# Designing a minibinder against a PRC-barrel domain protein

A surface rich in tyrosine and tryptophan poses a mixed chemical problem. Its rings need nonpolar cover, while its hydroxyls, exposed backbone and nearby charges need partners if they lose their water. Our target, a PRC-barrel domain-containing protein from the Terrabacteria group, presents such a site. All structures and outcomes here come from computational prediction, with no experiment to confirm them.

Target sequence: MANVATASLVRLGKEKDLKLADSDQDIRGFKVLDKEGAEIAQVEDLLFDESEKKVRFLMVGSGGHGPAKIGKKKKSLIPVDAIAAIDQKTVTVDQSGADIIGAPDYDPEIVEVPKEYWDRVYGWYGYYPYWGPYYRYPHWGYWSPYTRP

Starting binder: QEEELSEEQEEEFDEIMEEYKKEFKRIRKEYRERKEESGGDSEEAEELFLREIEELEERLEYKMKELLQQ

Backbone model:
């Protein structure tokens, strides 16, 4: 169920004792490119699933000074399933810029995120949710972020 | 234990998931078109979208159960 699977999500940047096992897997600060190579956003944080030790979402914002005019108050979540490539300080996602811009807003200051929000994010992008029985964690051989046990 | 999808089954799994993504894009495009035709405020478009997504997810489950029973 979505509410159980998402109860263990934490922002990596808010957890002082939580570090990625390999700092080369830390993509915070990377530019986010849409599927056509246009800069849309910047990775501002990662949402980490403590129960399964997996990064589940990129938290992105207009922290980059690219084409987006959204202020620093507006954030969005992109499931890691959208990642098509990570290269040279960039993360390319397999989504159009319009789809990324139109995605549901994420408010990182809300203590309890409504349960239906997570379904809306996955439904917006069209990815199979990580709590589904057929889910496979994305794999491209070079990015496998986890924390040390 | 289940190291066990054959290479052919793995390819079929990937095709099923790719079809899911393509169908989702179509449904979302049609939803956006209905919203534009309605001036951006249509409960009927919202309800149709949710119904079509639910049906898509049911088709996915059916195809996957069929594949994994082979």
């Amino acid at each position: 169920m979505a509410n159980v699977a998402t109860a263990s999500l934490v922002r990596l940047g808010k957890e002082k004792d939580l570090k990625l096992a390999d700092s080369d897997q830390d993509i915070r600060g990377f530019k986010v490119l849409d599927k056509e190579g246009a800069e849309i956003a910047q990775v501002e944080d990662l949402l980490f699933d403590e129960s399964e030790k997996k990064v589940r979402f990129l938290m992105v914002g207009s922290g980059g000074h690219g084409p987006a005019k959204i202020g620093k108050k507006k954030k969005s979540l992109i499931p890691v399933d959208a990642i098509a490539a990570i290269d040279q300080k960039t993360v390319t996602v397999d989504q159009s810029g319009a789809d990324i811009i139109g995605a549901p807003d994420y408010d990182p200051e809300i203590v309890e995120v409504p349960k239906e929000y997570w379904d809306r994010v996955y439904g917006w992008y069209g990815y199979y949710p990580y709590w589904g029985p057929y889910y496979r964690y994305p794999h491209w051989g070079y990015w496998s972020p986890y924390t040390r046990p | 234990q289940e190291e066990e999808l054959s290479e052919e089954q793995e390819e079929e799994f990937d095709e099923i998931m790719e079809e899911y993504k393509k169908e989702f894009k179509r449904i979302r495009k049609e939803y956006r078109e209905r919203k534009e035709e309605s001036g951006g405020d249509s409960e009927e478009a919202e309800e149709l979208f949710l119904r079509e997504i639910e049906e898509l997810e049911e088709r996915l489950e059916y195809k996957m159960k069929e594949l994994l029973q082979q």

The binder has two helices and 70 residues, so residues numbered 95 and above always belong to the target. Each mutant is made from the best design so far, called the reference, and compared with it.

## The Tyr134 patch

We begin with Phe13→Lys in helix 1, where the phenylalanine packs against the target's Tyr134 and Arg136. Computed binding goes down, and the mutant cannot be placed reliably on the target. Lysine probably suffers from lacking a ring and from bringing positive charge close to Arg136.

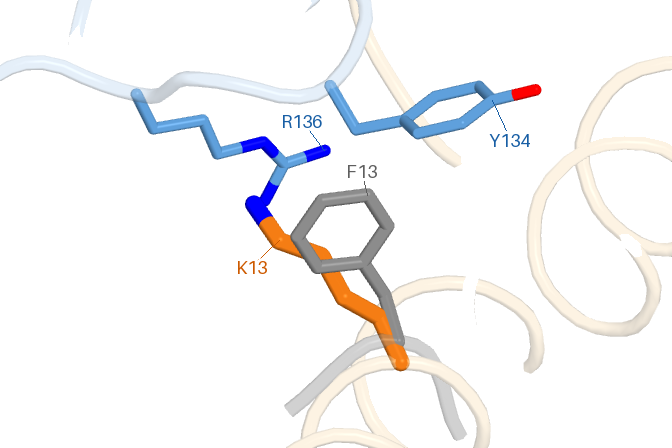
Phe13→Lys overlaid on the earlier pose near Tyr134 and Arg136, with the old side chain gray, the new one orange and target residues blue. Here and below, any dashes link polar atoms that lie close in one sampled model; the text follows the consensus of the predictions, so the two can differ.

Met64→Val changes a helix 2 residue that also rests on Tyr134. This mutant is inferior by the score, and its position on the target is uncertain. Short, branched valine may fail to reach the ring.

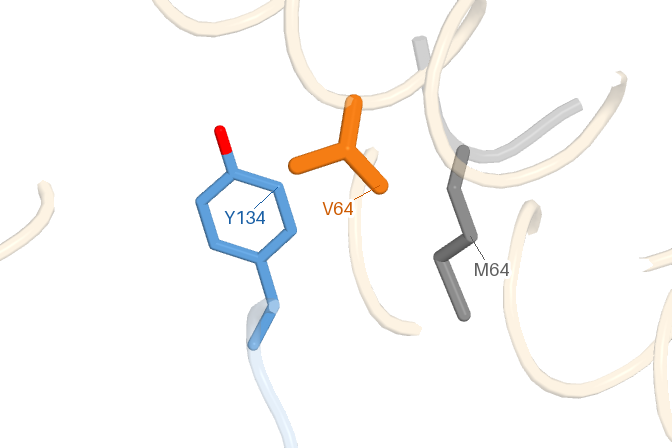
Met64→Val beside the target's Tyr134.

## From Asp99 to Tyr128

In helix 1, Arg32 forms a salt bridge with the target's Asp99 and lies against Trp124. The substitution Arg32→Lys is expected to help, and the mutant becomes the reference. Lysine keeps both interactions, so the contacts do not explain its advantage.

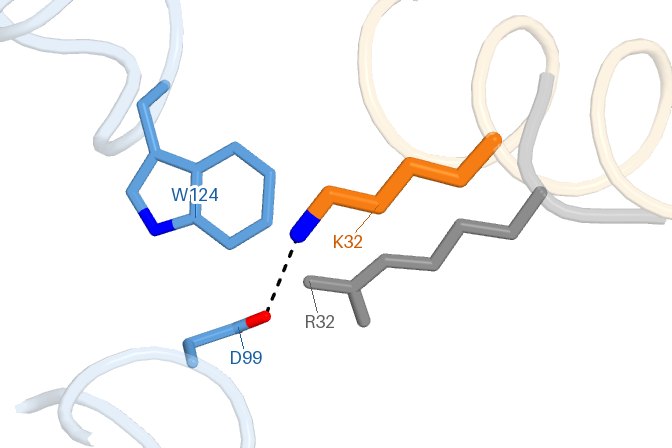
Arg32→Lys with the target's Asp99 and Trp124.

The next mutant combines Lys21→His and Arg28→Ile. Lys21 only grazes Gly126, whereas Arg28 pairs with Asp99, hydrogen-bonds to Gln95 and the Trp124 backbone, and packs against Trp124 and Tyr125. Computed binding goes up, and both substitutions are carried forward. His21 lies against Tyr127 and Tyr128 and hydrogen-bonds to the Tyr128 backbone, while Ile28 merely brushes the stretch from Gly123 to Gly126. The binder's Lys25 gains Tyr127 and Lys32 reaches the Trp124 backbone, though Phe24 leaves Gly123. Histidine's polar ring plausibly suits this tyrosine loop, but the pair shares the credit.

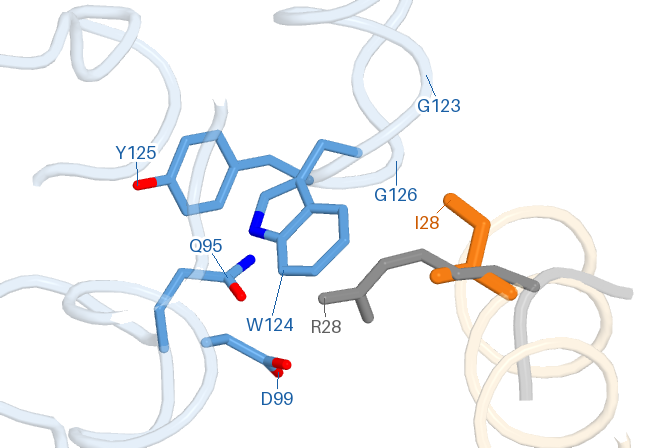
Arg28→Ile among the target's Gln95, Asp99 and Gly123 to Gly126.

Tyr20→Trp and Leu60→Val together alter two residues that contact Tyr128, with Leu60 also touching Tyr134. The mutant is expected to be a much weaker binder, and no dependable pose emerges. Enlarging one side chain while shortening the other may spoil the fit around Tyr128, though either could be responsible.

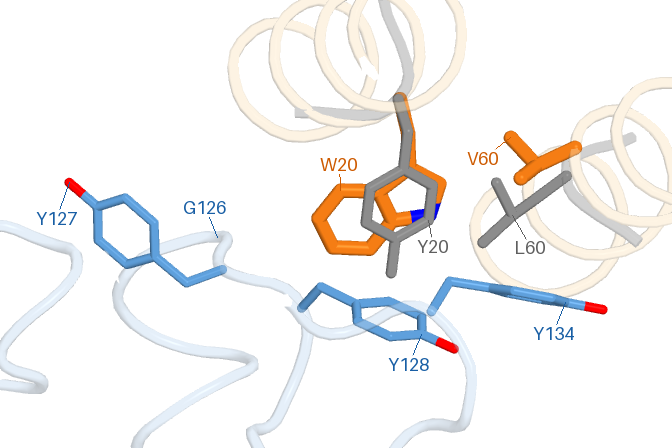
Tyr20→Trp and Leu60→Val overlaid on the earlier pose near Gly126, Tyr127, Tyr128 and Tyr134.

Ile28→Lys puts a charge where isoleucine lightly touches Gly123 through Gly126. Computed binding falls sharply. Lys28 pairs with Asp99, packs against Trp124 and hydrogen-bonds to its backbone, but the binder shifts. Phe24 trades Tyr127 for Gly123, and both Tyr20 and His21 lose interactions with Tyr128. The new salt bridge seems to cost more elsewhere than it earns.

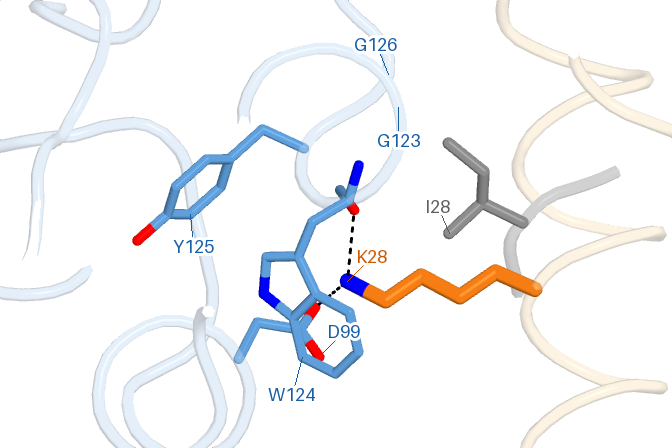
Ile28→Lys near the target's Asp99 and Gly123 to Gly126.

## Around Arg136 and Tyr134

Phe13→Tyr adds a hydroxyl to the ring lying on Tyr134 and Arg136, and comes with Glu18→Arg at a position without steady target contact. The mutant is superior by the score and becomes the reference. Tyr13 stays against Arg136 and hydrogen-bonds to the backbone of Tyr134 and Arg136, while Arg18 finds no lasting partner. The binder's Glu3 and Leu5 now engage Arg136, and Asp14 loses its salt bridge there. His21 moves its hydrogen bond to the Gly126 backbone, and Phe24 releases Tyr127. Satisfying exposed backbone is a plausible source of the gain, although neither substitution is tested alone.

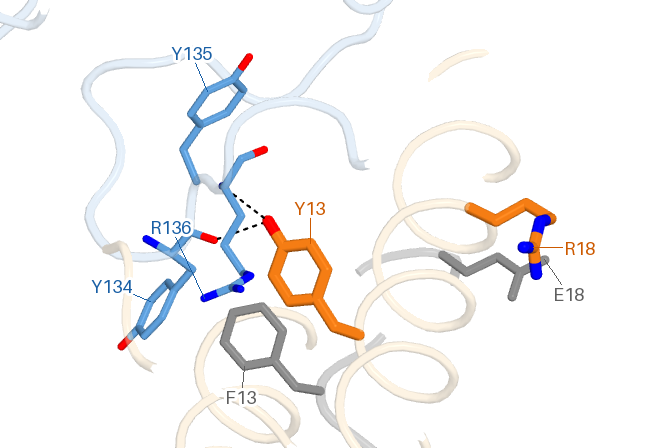
Phe13→Tyr and Glu18→Arg, with the target's Tyr134, Tyr135 and Arg136.

Met64→Phe replaces the flexible chain on Tyr134 with a ring. It is expected to hurt badly. Phe64 still packs against Tyr134 and Phe24 regains Gly123, so the contacts offer no clear cause. Taken with the valine mutant, this suggests that the spot needs methionine's combination of reach and flexibility.

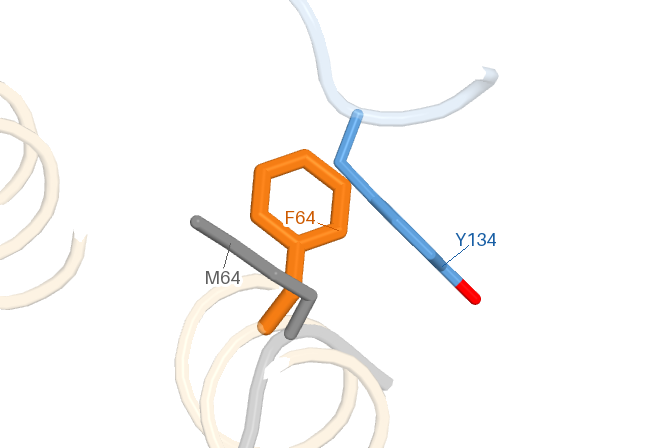
Met64→Phe beside the target's Tyr134.

Next come Glu2→Ser and Lys32→Leu. In this reference, Glu2 skims Arg136 and Tyr137, and Lys32 only lightly meets Asp99 and Trp124. The mutant is far inferior by the score. The Ser2 backbone hydrogen-bonds to Arg136 as that of Glu3 lets go, Phe24 gains Gly123, and Leu32 holds no steady contact. Each substitution removes a charge complementary to the nearby target surface, so either may contribute.

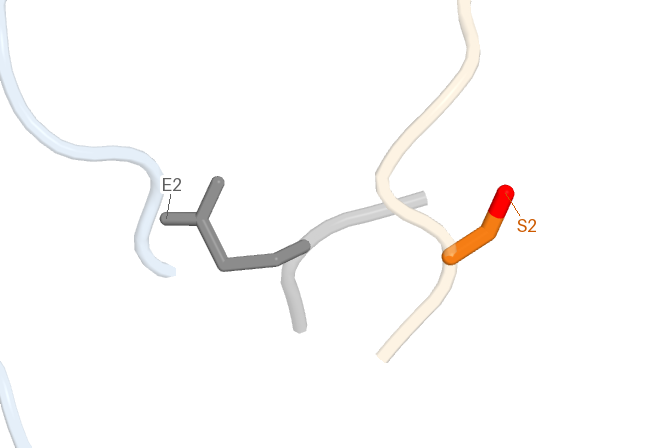
Glu2→Ser with the old binder overlaid on the new pose and no target residue near enough to draw.

Glu3, in the N-terminal loop, hydrogen-bonds to Arg136 through its backbone. With Glu3→Phe we obtain a design expected to be a stronger binder, which takes over as the reference. The backbone bond survives, and the new ring packs against Tyr134 and Arg136. Glu2 now lies against Arg136 and hydrogen-bonds to the Tyr137 backbone, and Phe24 contacts Gly123. An aromatic face suits both tyrosine and arginine's flat guanidinium group, and probably helps anchor the loop.

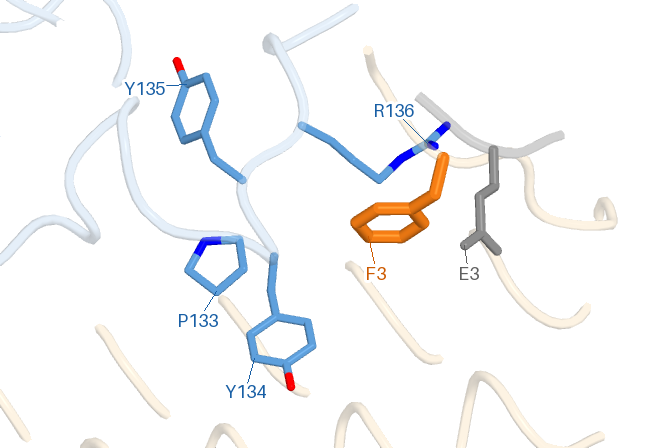
Glu3→Phe near the target's Pro133, Tyr134, Tyr135 and Arg136.

Tyr13→Val is paired with His21→Phe. Tyr13 rests on Arg136 and bonds to the backbone there and at Tyr134, while His21 rests on Tyr127 and bonds to the Gly126 backbone. Computed binding drops steeply, and no trustworthy pose is found. Neither new side chain can make those hydrogen bonds, and valine also lacks a ring, but the likely costs cannot be separated.

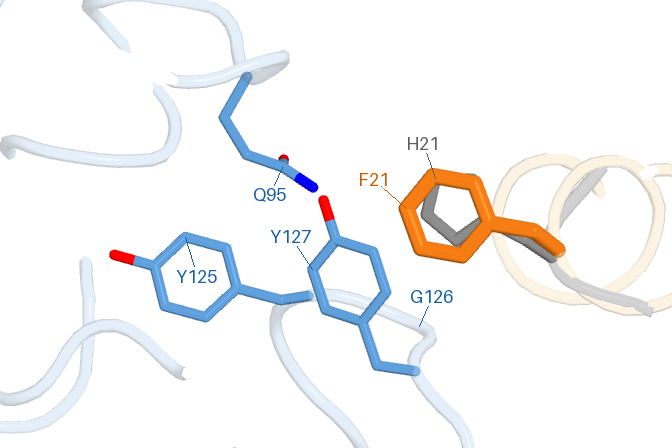
His21→Phe overlaid on the earlier pose near Gln95, Tyr125, Gly126 and Tyr127.

Leu68→Ile rearranges a helix 2 side chain that leans on Tyr134. Computed binding is about the same, and the reference keeps leucine. Isoleucine preserves the contact, suggesting that the branching matters little here.

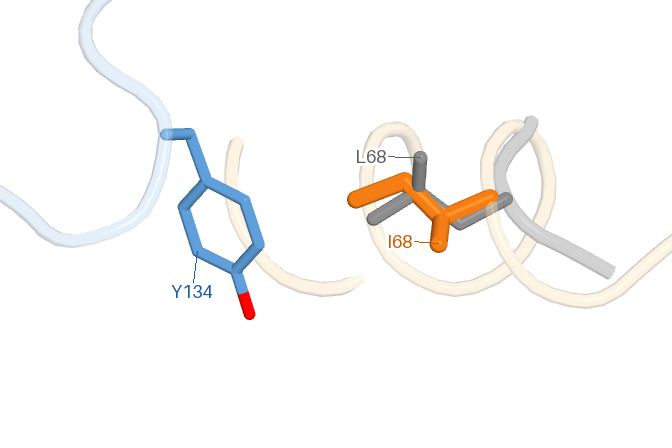
Leu68→Ile beside the target's Tyr134.

## The Trp124 and Tyr128 surfaces

Ile28→Arg restores the starting residue in place of isoleucine's light contact with Gly123 through Gly126. The reversal is expected to hurt. Arg28 recovers the Asp99 salt bridge and its packing and backbone bond with Trp124, but Lys32 loses both partners. As with lysine, a positive side chain here appears to disturb interactions made by other residues.

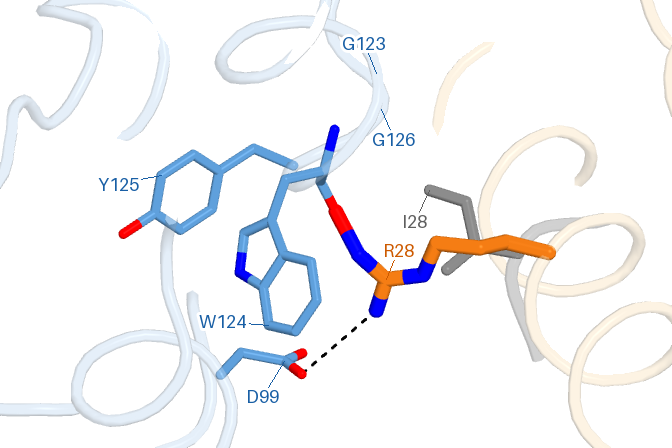
Ile28→Arg near the target's Asp99 and Gly123 to Gly126.

Leu60→Thr makes a residue that packs against Tyr128 smaller and more polar. By the score, the mutant is inferior. Thr60 has no steady target contact and Lys32 releases Asp99 and Trp124, although Tyr20 gains Tyr127 and Glu61 hydrogen-bonds to Tyr128. Like valine, threonine may be too short to cover the ring.

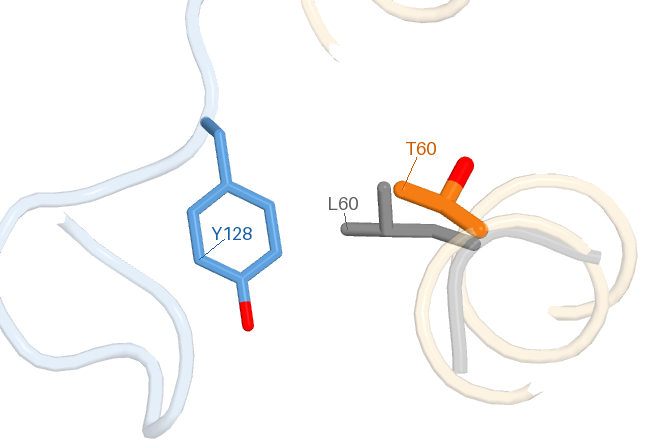
Leu60→Thr beside the target's Tyr128.

Glu57→Thr changes a helix 2 residue at the fringe of Tyr128. Computed binding goes up, and the reference adopts threonine. Thr57 remains marginal, but Glu61 gains a hydrogen bond to Tyr128. Removing a neighboring negative charge may let Glu61 settle there, though the same bond in the Leu60→Thr mutant shows that it guarantees no gain.

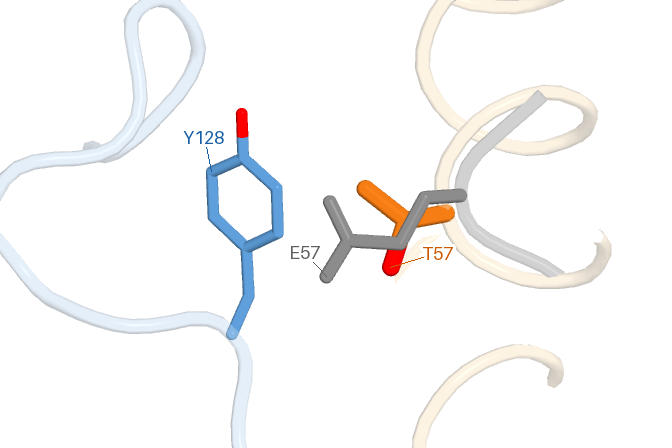
Glu57→Thr beside the target's Tyr128.

Glu19→Gln, at a position with no steady target contact, is combined with Ile28→Arg, again replacing a light touch on Gly123 through Gly126. This mutant is expected to bind much more weakly. Gln19 gains no partner, and Arg28 only grazes Trp124. Lys25 loses its hydrogen bond to Gln95 and its salt bridge with Asp99, and Lys32 comes off Trp124. Arginine may again be unsettling its neighbors, though a contribution from Gln19 cannot be excluded.

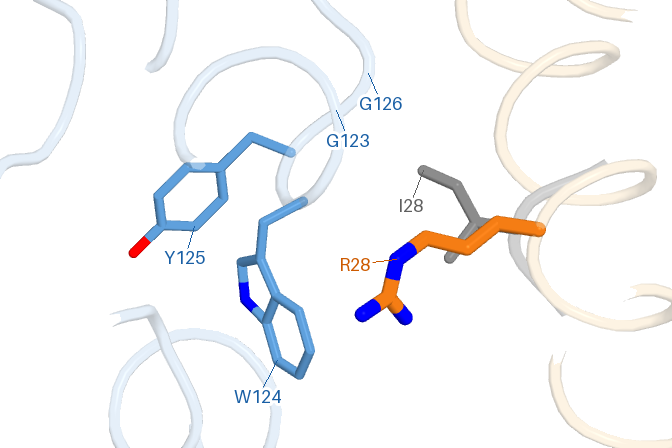
Ile28→Arg near the target's Gly123, Trp124, Tyr125 and Gly126.

## The interface as a whole

The best design carries Glu3→Phe, Phe13→Tyr, Glu18→Arg, Lys21→His, Arg28→Ile, Arg32→Lys and Glu57→Thr. It is far superior to the start by the score, and its interface is predicted with confidence.

Final binder: QEFELSEEQEEEYDEIMREYHKEFKRIIKEYKERKEESGGDSEEAEELFLREIEELTERLEYKMKELLQQ

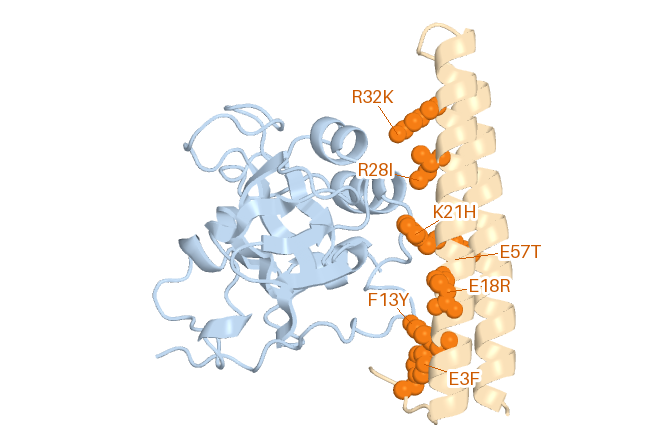
The final complex, with the target pale blue, the binder pale orange and side chains that differ from the start as orange spheres.

Around the target's Arg136 and Tyr134, the predictions favor aromatic residues at binder positions 3 and 13, with Tyr13 also satisfying the backbone. Glu2 and Glu10 supply complementary charge, and Leu5 adds packing. Tyr134 is best served by flexible Met64, with leucine or isoleucine at 68.

Along Gly123 to Tyr128, the favored design provides nonpolar cover from Met17, Tyr20, Phe24 and Leu60. His21 and Glu61 add hydrogen bonds, with uncharged threonine at 57. Asp99 pairs with Lys25 and Lys32, while position 28 between them does better as isoleucine.

The predictions argue against positive charge at 13 or 28, shorter side chains at 60, and valine or phenylalanine at 64. They also disfavor removing the hydrogen-bonding rings at 13 and 21 together, or the charges at 2 and 32 together. On this surface, judge a new contact along with the contacts it displaces.